# Designing an antibody against a Leuconostoc helix-turn-helix protein

The target is a transposase IS30-like helix-turn-helix domain-containing protein from Leuconostoc, possibly just one domain of it. The binding site spans two helical stretches and the loop joining them. The binder is an antibody Fv.

Target sequence: MTSLSSQERTVIQTLLELNYSVRAIARFINRSPATVSVEIHQVTPYKADIAHALALKKRHLRGRHHTH

Starting antibody: VH: EVQLVESGPALVKPTQTLTLTCSFSGFSLSTEVLLVSWIRQPPGKALEWLALILSRGGDPYITYSSSLKTRLTISKDTSKSQVVLTMTNMDPVDTATYYCARILPADDLDGFPFDLWGRGTLVTVSS VL: QPVLTQPPSASGTPGQRVTISCSGSSSNIGRGDVSWYQQVPGTAPKLLIYGNNKRASGVPDRFSGSKSATSASLAISGLQSEDEADYYCAADGGSENTLIVFGGGTKLTVL

Backbone model:
Amino acid sequence: MTSLSSQERTVIQTLLELNYSVRAIARFINRSPATVSVEIHQVTPYKADIAHALALKKRHLRGRHHTH
Amino acid sequence: EVQLVESGPALVKPTQTLTLTCSFSGFSLSTEVLLVSWIRQPPGKALEWLALILSRGGDPYITYSSSLKTRLTISKDTSKSQVVLTMTNMDPVDTATYYCARILPADDLDGFPFDLWGRGTLVTVSS
Amino acid sequence: QPVLTQPPSASGTPGQRVTISCSGSSSNIGRGDVSWYQQVPGTAPKLLIYGNNKRASGVPDRFSGSKSATSASLAISGLQSEDEADYYCAADGGSENTLIVFGGGTKLTVL
């Protein structure tokens, strides 16, 4: 369960703009299609910088709940 | 109209580093997104995929074939509209025609087909 | 590397239908689309088929492609003398970083 990097999110956006399938994008970055599908539906239209900012926000909240 | 042209040395000695350039005409690397690969073909033998670069406005995304990744470096030079391949420690078995090729911009494809090829450049590795 | 196996040669007479096989596995052919390339001796390869069965621009409709989970096939109907060439399939390389692998090639002779 490795979180997506900023670079990976930028690649996802680029390949979406080129009309690659979710399966092709996932293959290109060596991630599961499910990971890419969940990622691209977090914000519409998909913007890598917005999605990355949301992921950083979730990571901060997880750190606060990680007390036991 | 859109063309790719490979250039580099015709002859390389064993152990030397090969540098190949793929030059683009008919579009701009600064404004357009491009997926480019290097492929080689030894004389009378099959095609072998080497490397791929996704060229976009920011840092490129790069992947290499597993068998050759320790010897290969691919980069771009946006100001010259070029993609560059470097291959270290050349050996006579690396004698081949080297091609650059563009991956077809997909329409919901689940693959990476090469729709535009350069003419190729023959590199001979000989002592 | 025996990832994608093609017969080394094939032949037919003008007007016949010829098929060229490409045998692999679920980890390469089954993992994504197959493409096919024609290479006339002394020239660069040219895309014939992509997306398993879609013809590239300018390719006559006598060329067709198909695939299963572990194999793919290129068919040429109405064979013509200019179809004499080498034919390569390409698919997923089957490993983490090897995105594309080519078959060994098939030399087609038109008799």
């Amino acid at each position: 369960m490795t979180s997506l990097s900023s670079q990976e999110r930028t690649v996802i956006q680029t390949l979406l703009e080129l009309n690659y399938s979710v399966r092709a994008i996932a293959r290109f970055i060596n991630r599961s299609p499910a990971t890419v599908s969940v990622e691209i539906h977090q914000v519409t239209p998909y913007k890598a910088d917005i999605a990355h900012a949301l992921a950083l926000k979730k990571r901060h909240l997880r750190g606060r709940h990680h007390t036991h | 109209e859109v063309q790719l042209v490979e250039s580099g040395p015709a002859l390389v000695k064993p152990t030397q580093t090969l540098t190949l350039t793929c030059s683009f005409s008919g579009f701009s690397l600064s404004t357009e997104v491009l997926l480019v690969s290097w492929i080689r073909q030894p004389p009378g033998k099959a095609l072998e995929w080497l490397a791929l670069i996704l060229s976009r406005g920011g840092d490129p995304y790069i992947t290499y074939s597993s068998s050759l990744k320790t010897r290969l470096t691919i980069s771009k030079d946006t100001s010259k509209s070029q993609v560059v391949l470097t291959m270290t420690n050349m050996d006579p078995v690396d004698t081949a025609t080297y091609y650059c090729a563009r991956i077809l911009p997909a329409d919901d494809l689940d693959g990476f087909p090469f729709d535009l090829w350069g003419r190729g450049t023959l590199v001979t590795v000989s002592s | 590397q025996p990832v994608l196996t093609q017969p080394p040669s094939a032949s037919g007479t003008p007007g016949q239908r010829v098929t060229i096989s490409c045998s692999g596995s679920s980890s390469n052919i089954g993992r994504g689309d197959v493409s096919w390339y024609q290479q006339v001796p002394g020239t660069a390869p040219k895309l014939l088929i992509y997306g398993n069965n879609k013809r590239a621009s300018g390719v006559p409709d006598r060329f067709s492609g198909s695939k299963s989970a572990t194999s793919a096939s290129l068919a040429i109907s109405g064979l013509q003398s200019e179809d004499e060439a080498d034919y390569y399939c390409a698919a997923d390389g089957g490993s983490e970083n090897t995105l594309i692998v080519f078959g060994g090639g098939t030399k087609l002779t038109v008799l």

H: and L: mark the antibody's heavy and light chains, and residues without a prefix belong to the target. Numbering is sequential along each chain. Every structure and binding outcome here is predicted, and none is measured. Each trial mutates the baseline, the best design so far, and is compared with it.

## Trial 1

What happens with H:L35K + H:L54S + H:L104K + H:G111T? Predicted affinity falls sharply, and the starting design stays. The model cannot place this variant reliably, so only the old contacts offer clues. H:Leu35 in CDR-H1 rests against Tyr20 and Phe28, while H:Leu54 in CDR-H2 covers Val11, Thr14 and Phe28. Charged or small polar replacements probably suit this oily surface poorly.

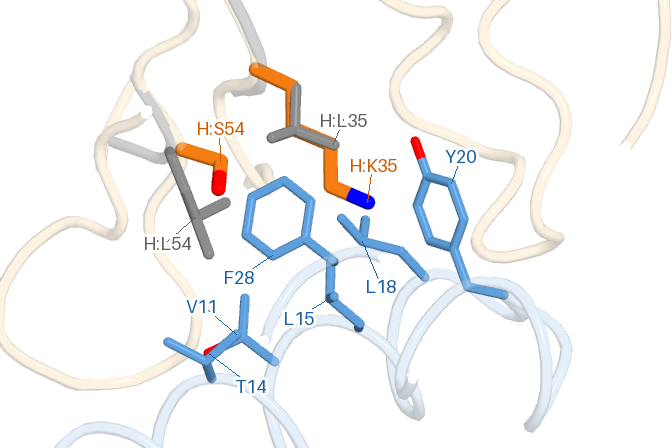
H:L35K and H:L54S are laid onto the earlier pose near Val11, Tyr20 and Phe28, with old side chains gray, new ones orange and target residues blue. Throughout, dashed lines are the polar contacts of just the one model drawn; the discussion ignores those that don't recur across predictions.

## Trial 2

How does H:R56E + H:D107Y + H:L109I + L:G30Y fare? Predicted affinity is essentially unchanged, so the baseline stands. H:Glu56 hydrogen-bonds to Thr14 as the arginine does, and H:Ile109 keeps the backbone bond to Ser21. H:Tyr107 settles against Asn19, but H:Val33 and H:Ala106 lose packing on Leu18 and Tyr20. Gains and losses may cancel.

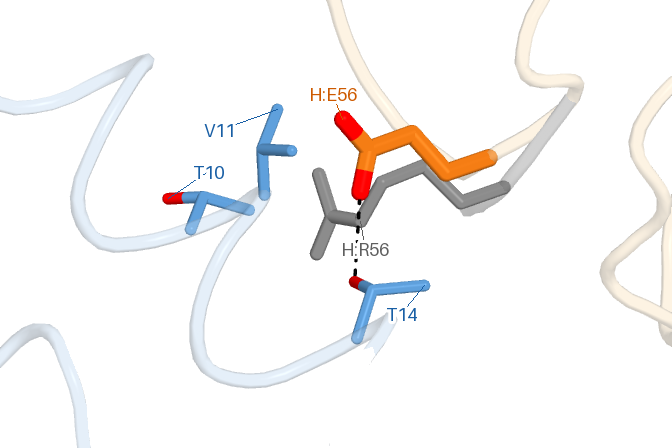
H:R56E is shown with Thr10, Val11 and Thr14.

## Trial 3

What about H:L29M + H:P105R + L:A56P + L:E96D? This variant is more likely to bind, by the model, and becomes the baseline. The contacts do not clearly say why. H:Met29 and L:Pro56 make no lasting contact with the target, H:Arg105 only grazes Leu18, and L:Asp96 keeps a backbone bond to Arg27 while giving up packing on Asn30. Elsewhere, H:Leu54 trades Thr14 for Leu15, and H:Leu109 gains packing on Tyr20.

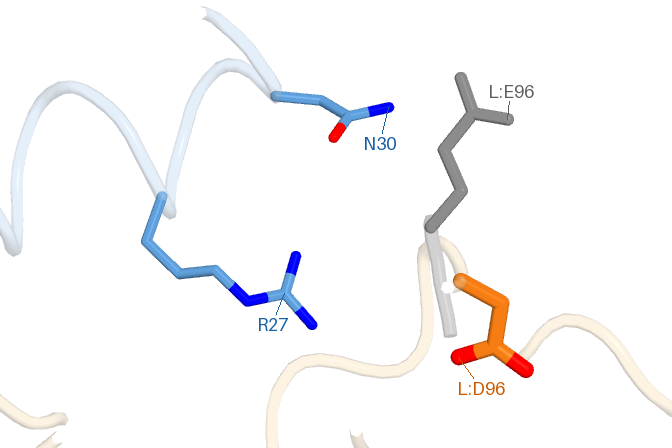
L:E96D is shown with Arg27 and Asn30.

## Trial 4

What does H:I103P do on its own? Predicted affinity rises, and the proline is carried forward. Either residue at this CDR-H3 position only brushes Tyr20, so the effect is probably indirect, through the loop's shape. H:Leu109 gains a backbone-to-backbone hydrogen bond with Asn19 and H:Leu54 regains Thr14, although other contacts go, including the backbone bond from H:Leu104 to Tyr20.

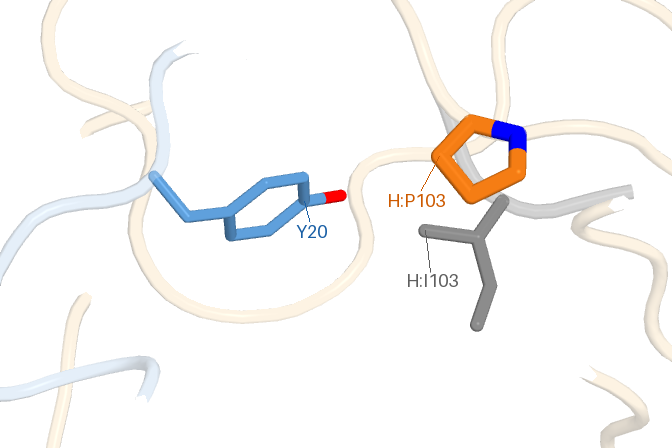
H:I103P is shown beside Tyr20.

## Trial 5

Where does H:L54V + H:Y61R + H:D107N lead? The calculation disfavors it, and it is dropped. H:Leu54 reaches Val11, Thr14, Leu15 and Phe28, whereas the shorter valine keeps only Phe28. H:Arg61 preserves the tyrosine's packing and adds a hydrogen bond to the Ile29 backbone, and H:Asn107 bonds to Asn19. These polar gains apparently do not repay the lost hydrophobic coverage.

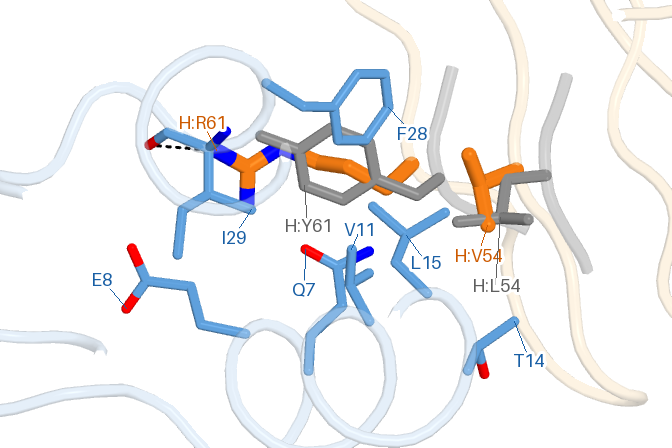
H:Y61R and H:L54V are shown with Gln7, Val11, Phe28 and Ile29.

## Trial 6

What is the effect of H:L54Y + H:D110I + L:R31Q? It is expected to reduce affinity greatly, so the baseline remains. H:Tyr54 hydrogen-bonds to Thr14 but loses Leu15. H:Ile110 puts a nonpolar group against Arg23, where an aspartate offers a complementary charge, and L:Gln31 loses contact with Arg27. H:Leu109 also lets go of Asn19 and Tyr20, suggesting a less well seated CDR-H3.

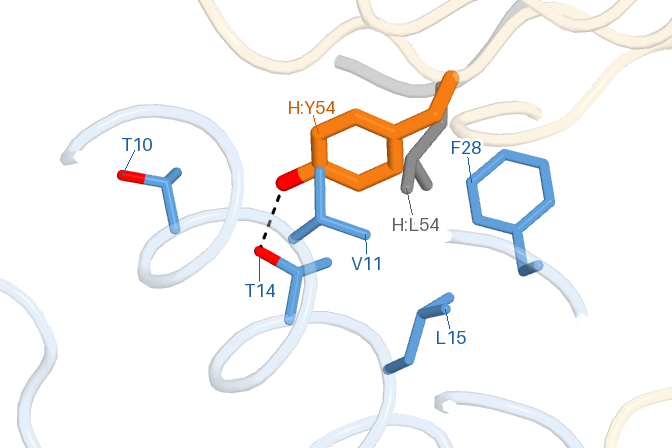
H:L54Y is shown with Val11, Thr14, Leu15 and Phe28.

## Trial 7

How does the model judge H:D59T + H:D110M + H:G111F + H:F112Y? Predicted affinity falls, and none is kept. H:Phe111 packs against Leu15, Tyr20, Ala24 and Phe28, and H:Met110 spreads along Arg23, Ala24 and Arg27. Yet H:Tyr112 loses the phenylalanine's hold on Tyr20 and Phe28, and CDR-H3 loses backbone bonds to Asn19 and Ser21. The added bulk seems to displace the loop from its own anchors.

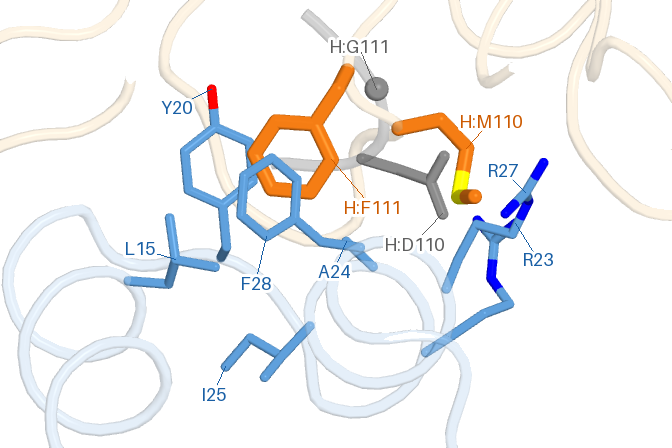
H:G111F and H:D110M are shown with Tyr20, Arg23, Ala24 and Phe28.

## Trial 8

What follows from H:L54N + H:R56K + L:S95W? The variant is less likely to bind, by the model, and is set aside. H:Asn54 hydrogen-bonds to Thr14 and the Thr10 backbone but leaves Leu15 and Phe28. H:Lys56 lacks the salt bridge that the baseline's arginine now makes with Glu17, and L:Trp95 loses a backbone bond to Arg27. The pose shifts, perhaps because both chains lose footholds.

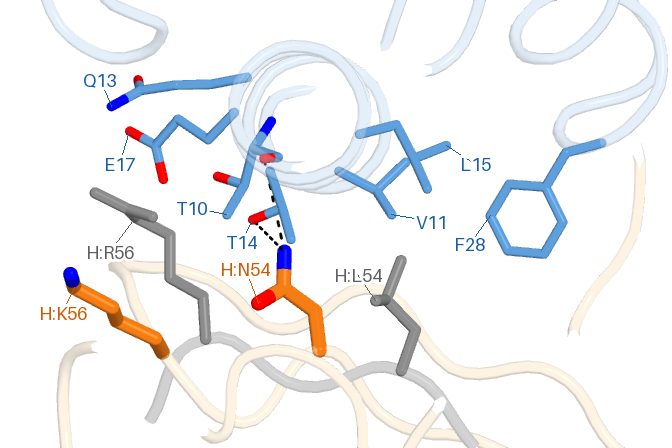
H:L54N and H:R56K are shown with Thr10, Thr14, Glu17 and Phe28.

## Trial 9

What if H:P103I + H:R105P + L:R31S + L:D96E are combined? Predicted affinity declines, and the baseline holds. Apart from L:R31S, these restore starting residues. L:Glu96 makes the same contacts as the aspartate, and L:Ser31 swaps contact with Arg27 for a backbone bond to Arg23. H:Pro105 loses the arginine's packing on Leu18. H:Leu109 loses the Asn19 bond that came with H:Pro103, consistent with position 103 shaping the loop.

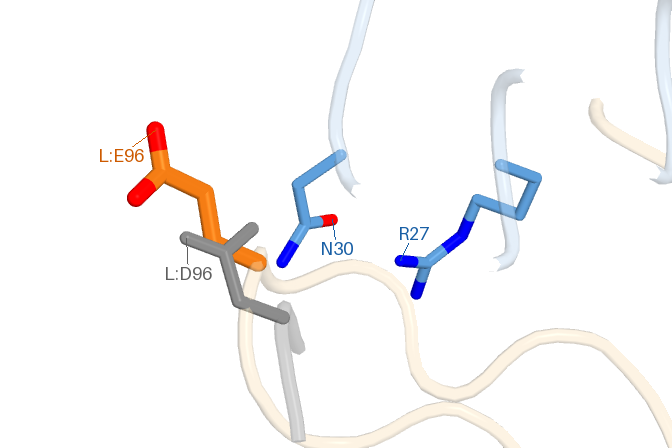
L:D96E is shown with Arg27 and Asn30.

## Trial 10

Does H:D108Q alone matter? The calculation is indifferent, and the aspartate stays. Both residues bond to Asn19 backbone to backbone. That interaction does not use the side chain, which probably explains why the charge can go without a predicted cost.

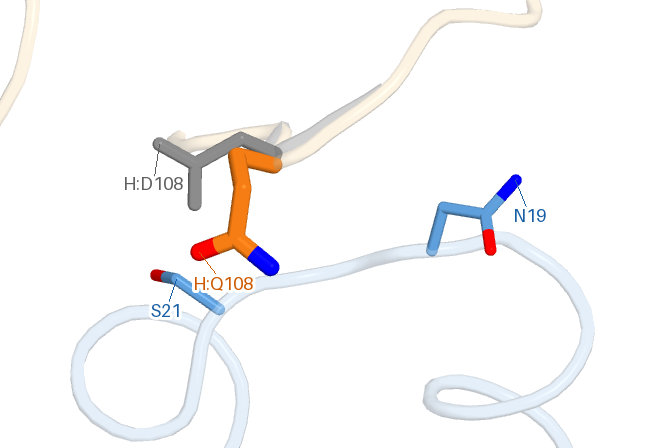
H:D108Q is shown with Asn19 and Ser21.

## Trial 11

How does H:L35I + H:L52P + H:R56T + L:S95D turn out? It is strongly disfavored by the calculation and is discarded. H:Ile35 adds packing on Leu15 and Leu18, H:Pro52 still meets Phe28, and L:Asp95 keeps the backbone bond to Arg27. The evident loss is the Glu17 salt bridge, which H:Thr56 cannot make. Proline might also strain CDR-H2, but the contacts alone do not account for so large a drop.

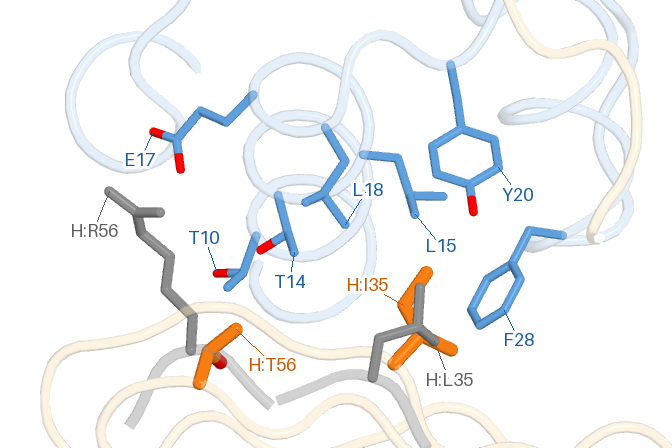
H:L35I and H:R56T are shown with Leu15, Glu17, Leu18 and Tyr20.

## Trial 12

What comes of H:R56G + H:G111L + L:D96V? Predicted affinity drops steeply, leaving the baseline in place. H:Gly56 has no side chain to pair with Glu17. L:Val96 still touches Asn30 but loses backbone bonds to it and to Arg27. H:Leu111 adds bulk while only skimming Tyr20. Polar links thus disappear at both ends of the site, a plausible cause.

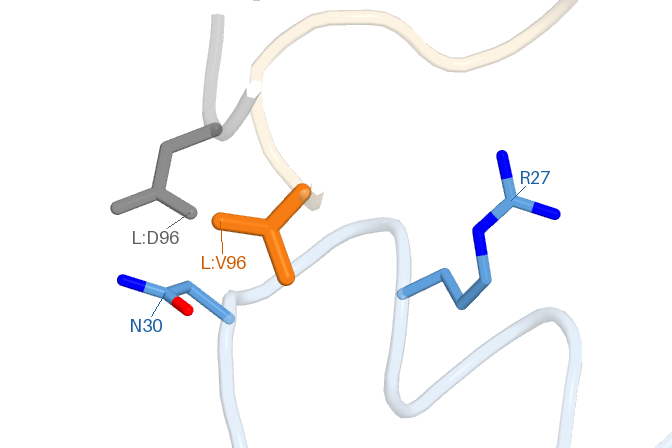
L:D96V is shown with Arg27 and Asn30.

## Trial 13

What does H:Y61F + H:P103Y + L:R31A bring? It is expected to enhance affinity and becomes the new baseline. H:Phe61 packs on Gln7, Val11, Phe28 and Ile29 just as tyrosine does, so the hydroxyl looks dispensable. H:Tyr103 remains marginal to the interface, while H:Ala106 gains a backbone bond to Asn19 and H:Arg56 bonds to Thr14. H:Leu54 gives up Thr14 and Leu15.

L:Ala31 removes a positive charge from beside Arg27, which may ease repulsion. However, glutamine and serine remove it too, in disfavored variants, so no single mutation can take the credit.

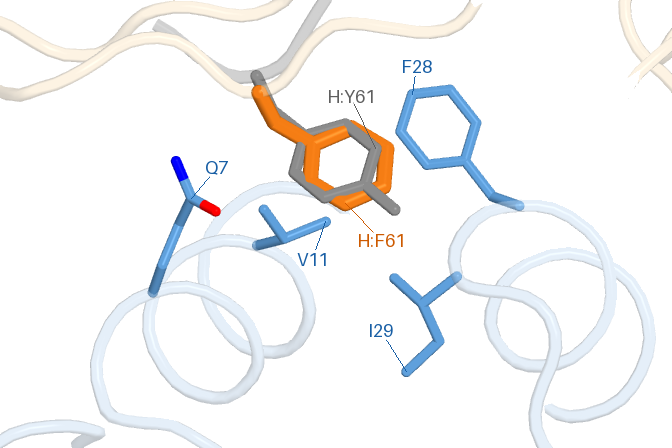
H:Y61F is shown with Gln7, Val11, Phe28 and Ile29.

## Trial 14

How do H:D59S + L:G32A + L:D92N + L:S95Y compare? Together they make binding less likely, by the model, and are not kept. In CDR-L3, L:Asn92 still lies against Arg27 but, being neutral, cannot form the aspartate's salt bridge. The other mutated residues have little or no target contact. Backbone bonds from L:Asp96 and L:Thr98 to Arg27, and from L:Gly30 to Arg23, also vanish, suggesting that the charge pair helps position the light chain.

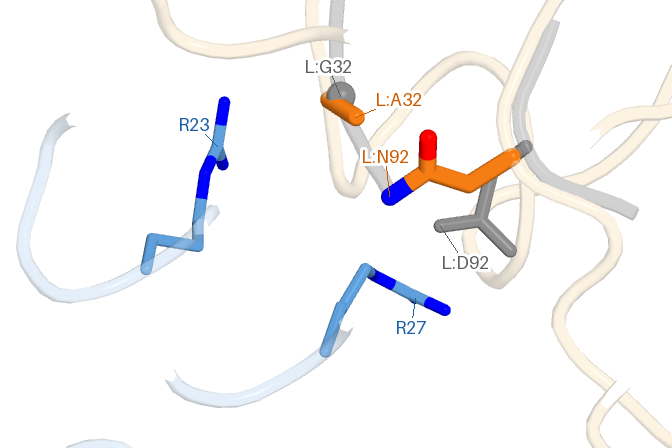
L:D92N and L:G32A are shown with Arg23 and Arg27.

## Trial 15

What happens under H:L54P + H:L109Y + L:G32S? Predicted affinity plunges, and the baseline is retained. No dependable binding arrangement emerges. In the baseline, H:Leu54 covers Val11 and Phe28, while H:Leu109 packs on Tyr20 and bonds through its backbone to Asn19 and Ser21. A rigid proline and a large ring could disturb both anchors at once.

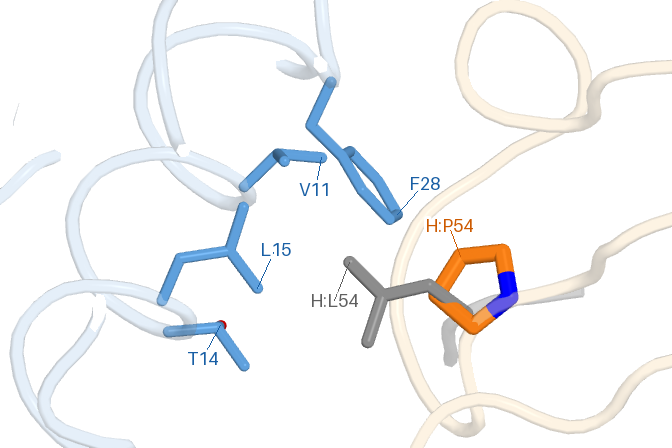
H:L54P is laid onto the earlier pose near Val11, Thr14, Leu15 and Phe28.

## Trial 16

And what of H:D59L + H:D107N + H:L109R + L:G30Y? The calculation heavily disfavors this set, so it is not adopted. H:Arg109 loses the leucine's backbone bonds and its packing on Tyr20. H:Asn107 no longer hydrogen-bonds to Asn19, and L:Tyr30 loses the glycine's bond to Arg23. A new salt bridge from L:Asp33 to Arg23 apparently cannot offset the loosening of CDR-H3.

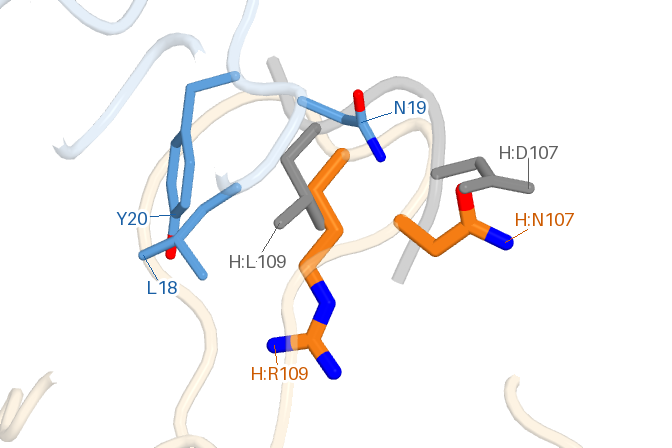
H:L109R and H:D107N are shown with Leu18, Asn19 and Tyr20.

## What the target wants

The best design comes from trial 13. It differs from the start by H:L29M + H:Y61F + H:I103Y + H:P105R + L:R31A + L:A56P + L:E96D. Its interface is modelled confidently, and its predicted affinity is far higher than the starting design's.

Final antibody: VH: EVQLVESGPALVKPTQTLTLTCSFSGFSMSTEVLLVSWIRQPPGKALEWLALILSRGGDPFITYSSSLKTRLTISKDTSKSQVVLTMTNMDPVDTATYYCARYLRADDLDGFPFDLWGRGTLVTVSS VL: QPVLTQPPSASGTPGQRVTISCSGSSSNIGAGDVSWYQQVPGTAPKLLIYGNNKRPSGVPDRFSGSKSATSASLAISGLQSEDEADYYCAADGGSDNTLIVFGGGTKLTVL

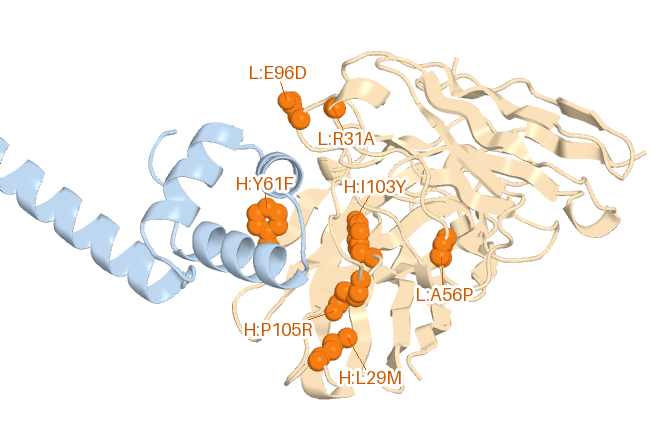
The final complex shows the target in pale blue and the antibody in pale orange, with side chains that differ from the start as orange spheres.

Most mutations come in groups, so these preferences are largely inferred. The predictions favor hydrophobic cover over Val11, Tyr20 and Phe28, supplied by H:Leu35, H:Leu52, H:Leu54, H:Phe61, H:Phe112 and L:Leu99. Every variant that replaces H:Leu54 is disfavored.

They also favor a CDR-H3 that hydrogen-bonds along the Asn19 to Ser21 loop, with an aliphatic residue at H:109 and glycine at H:111. Position H:103 seems to act through loop shape, while H:108 accepts glutamine as readily as aspartate.

Around this core, the favored design pairs L:Asp92 with Arg27, H:Asp110 with Arg23 and H:Arg56 with Glu17, though glutamate at H:56 is tolerated in an early variant. The predictions argue against trading core packing for polar contacts, removing the acids that face the target's arginines, and adding bulk that costs CDR-H3 its backbone bonds.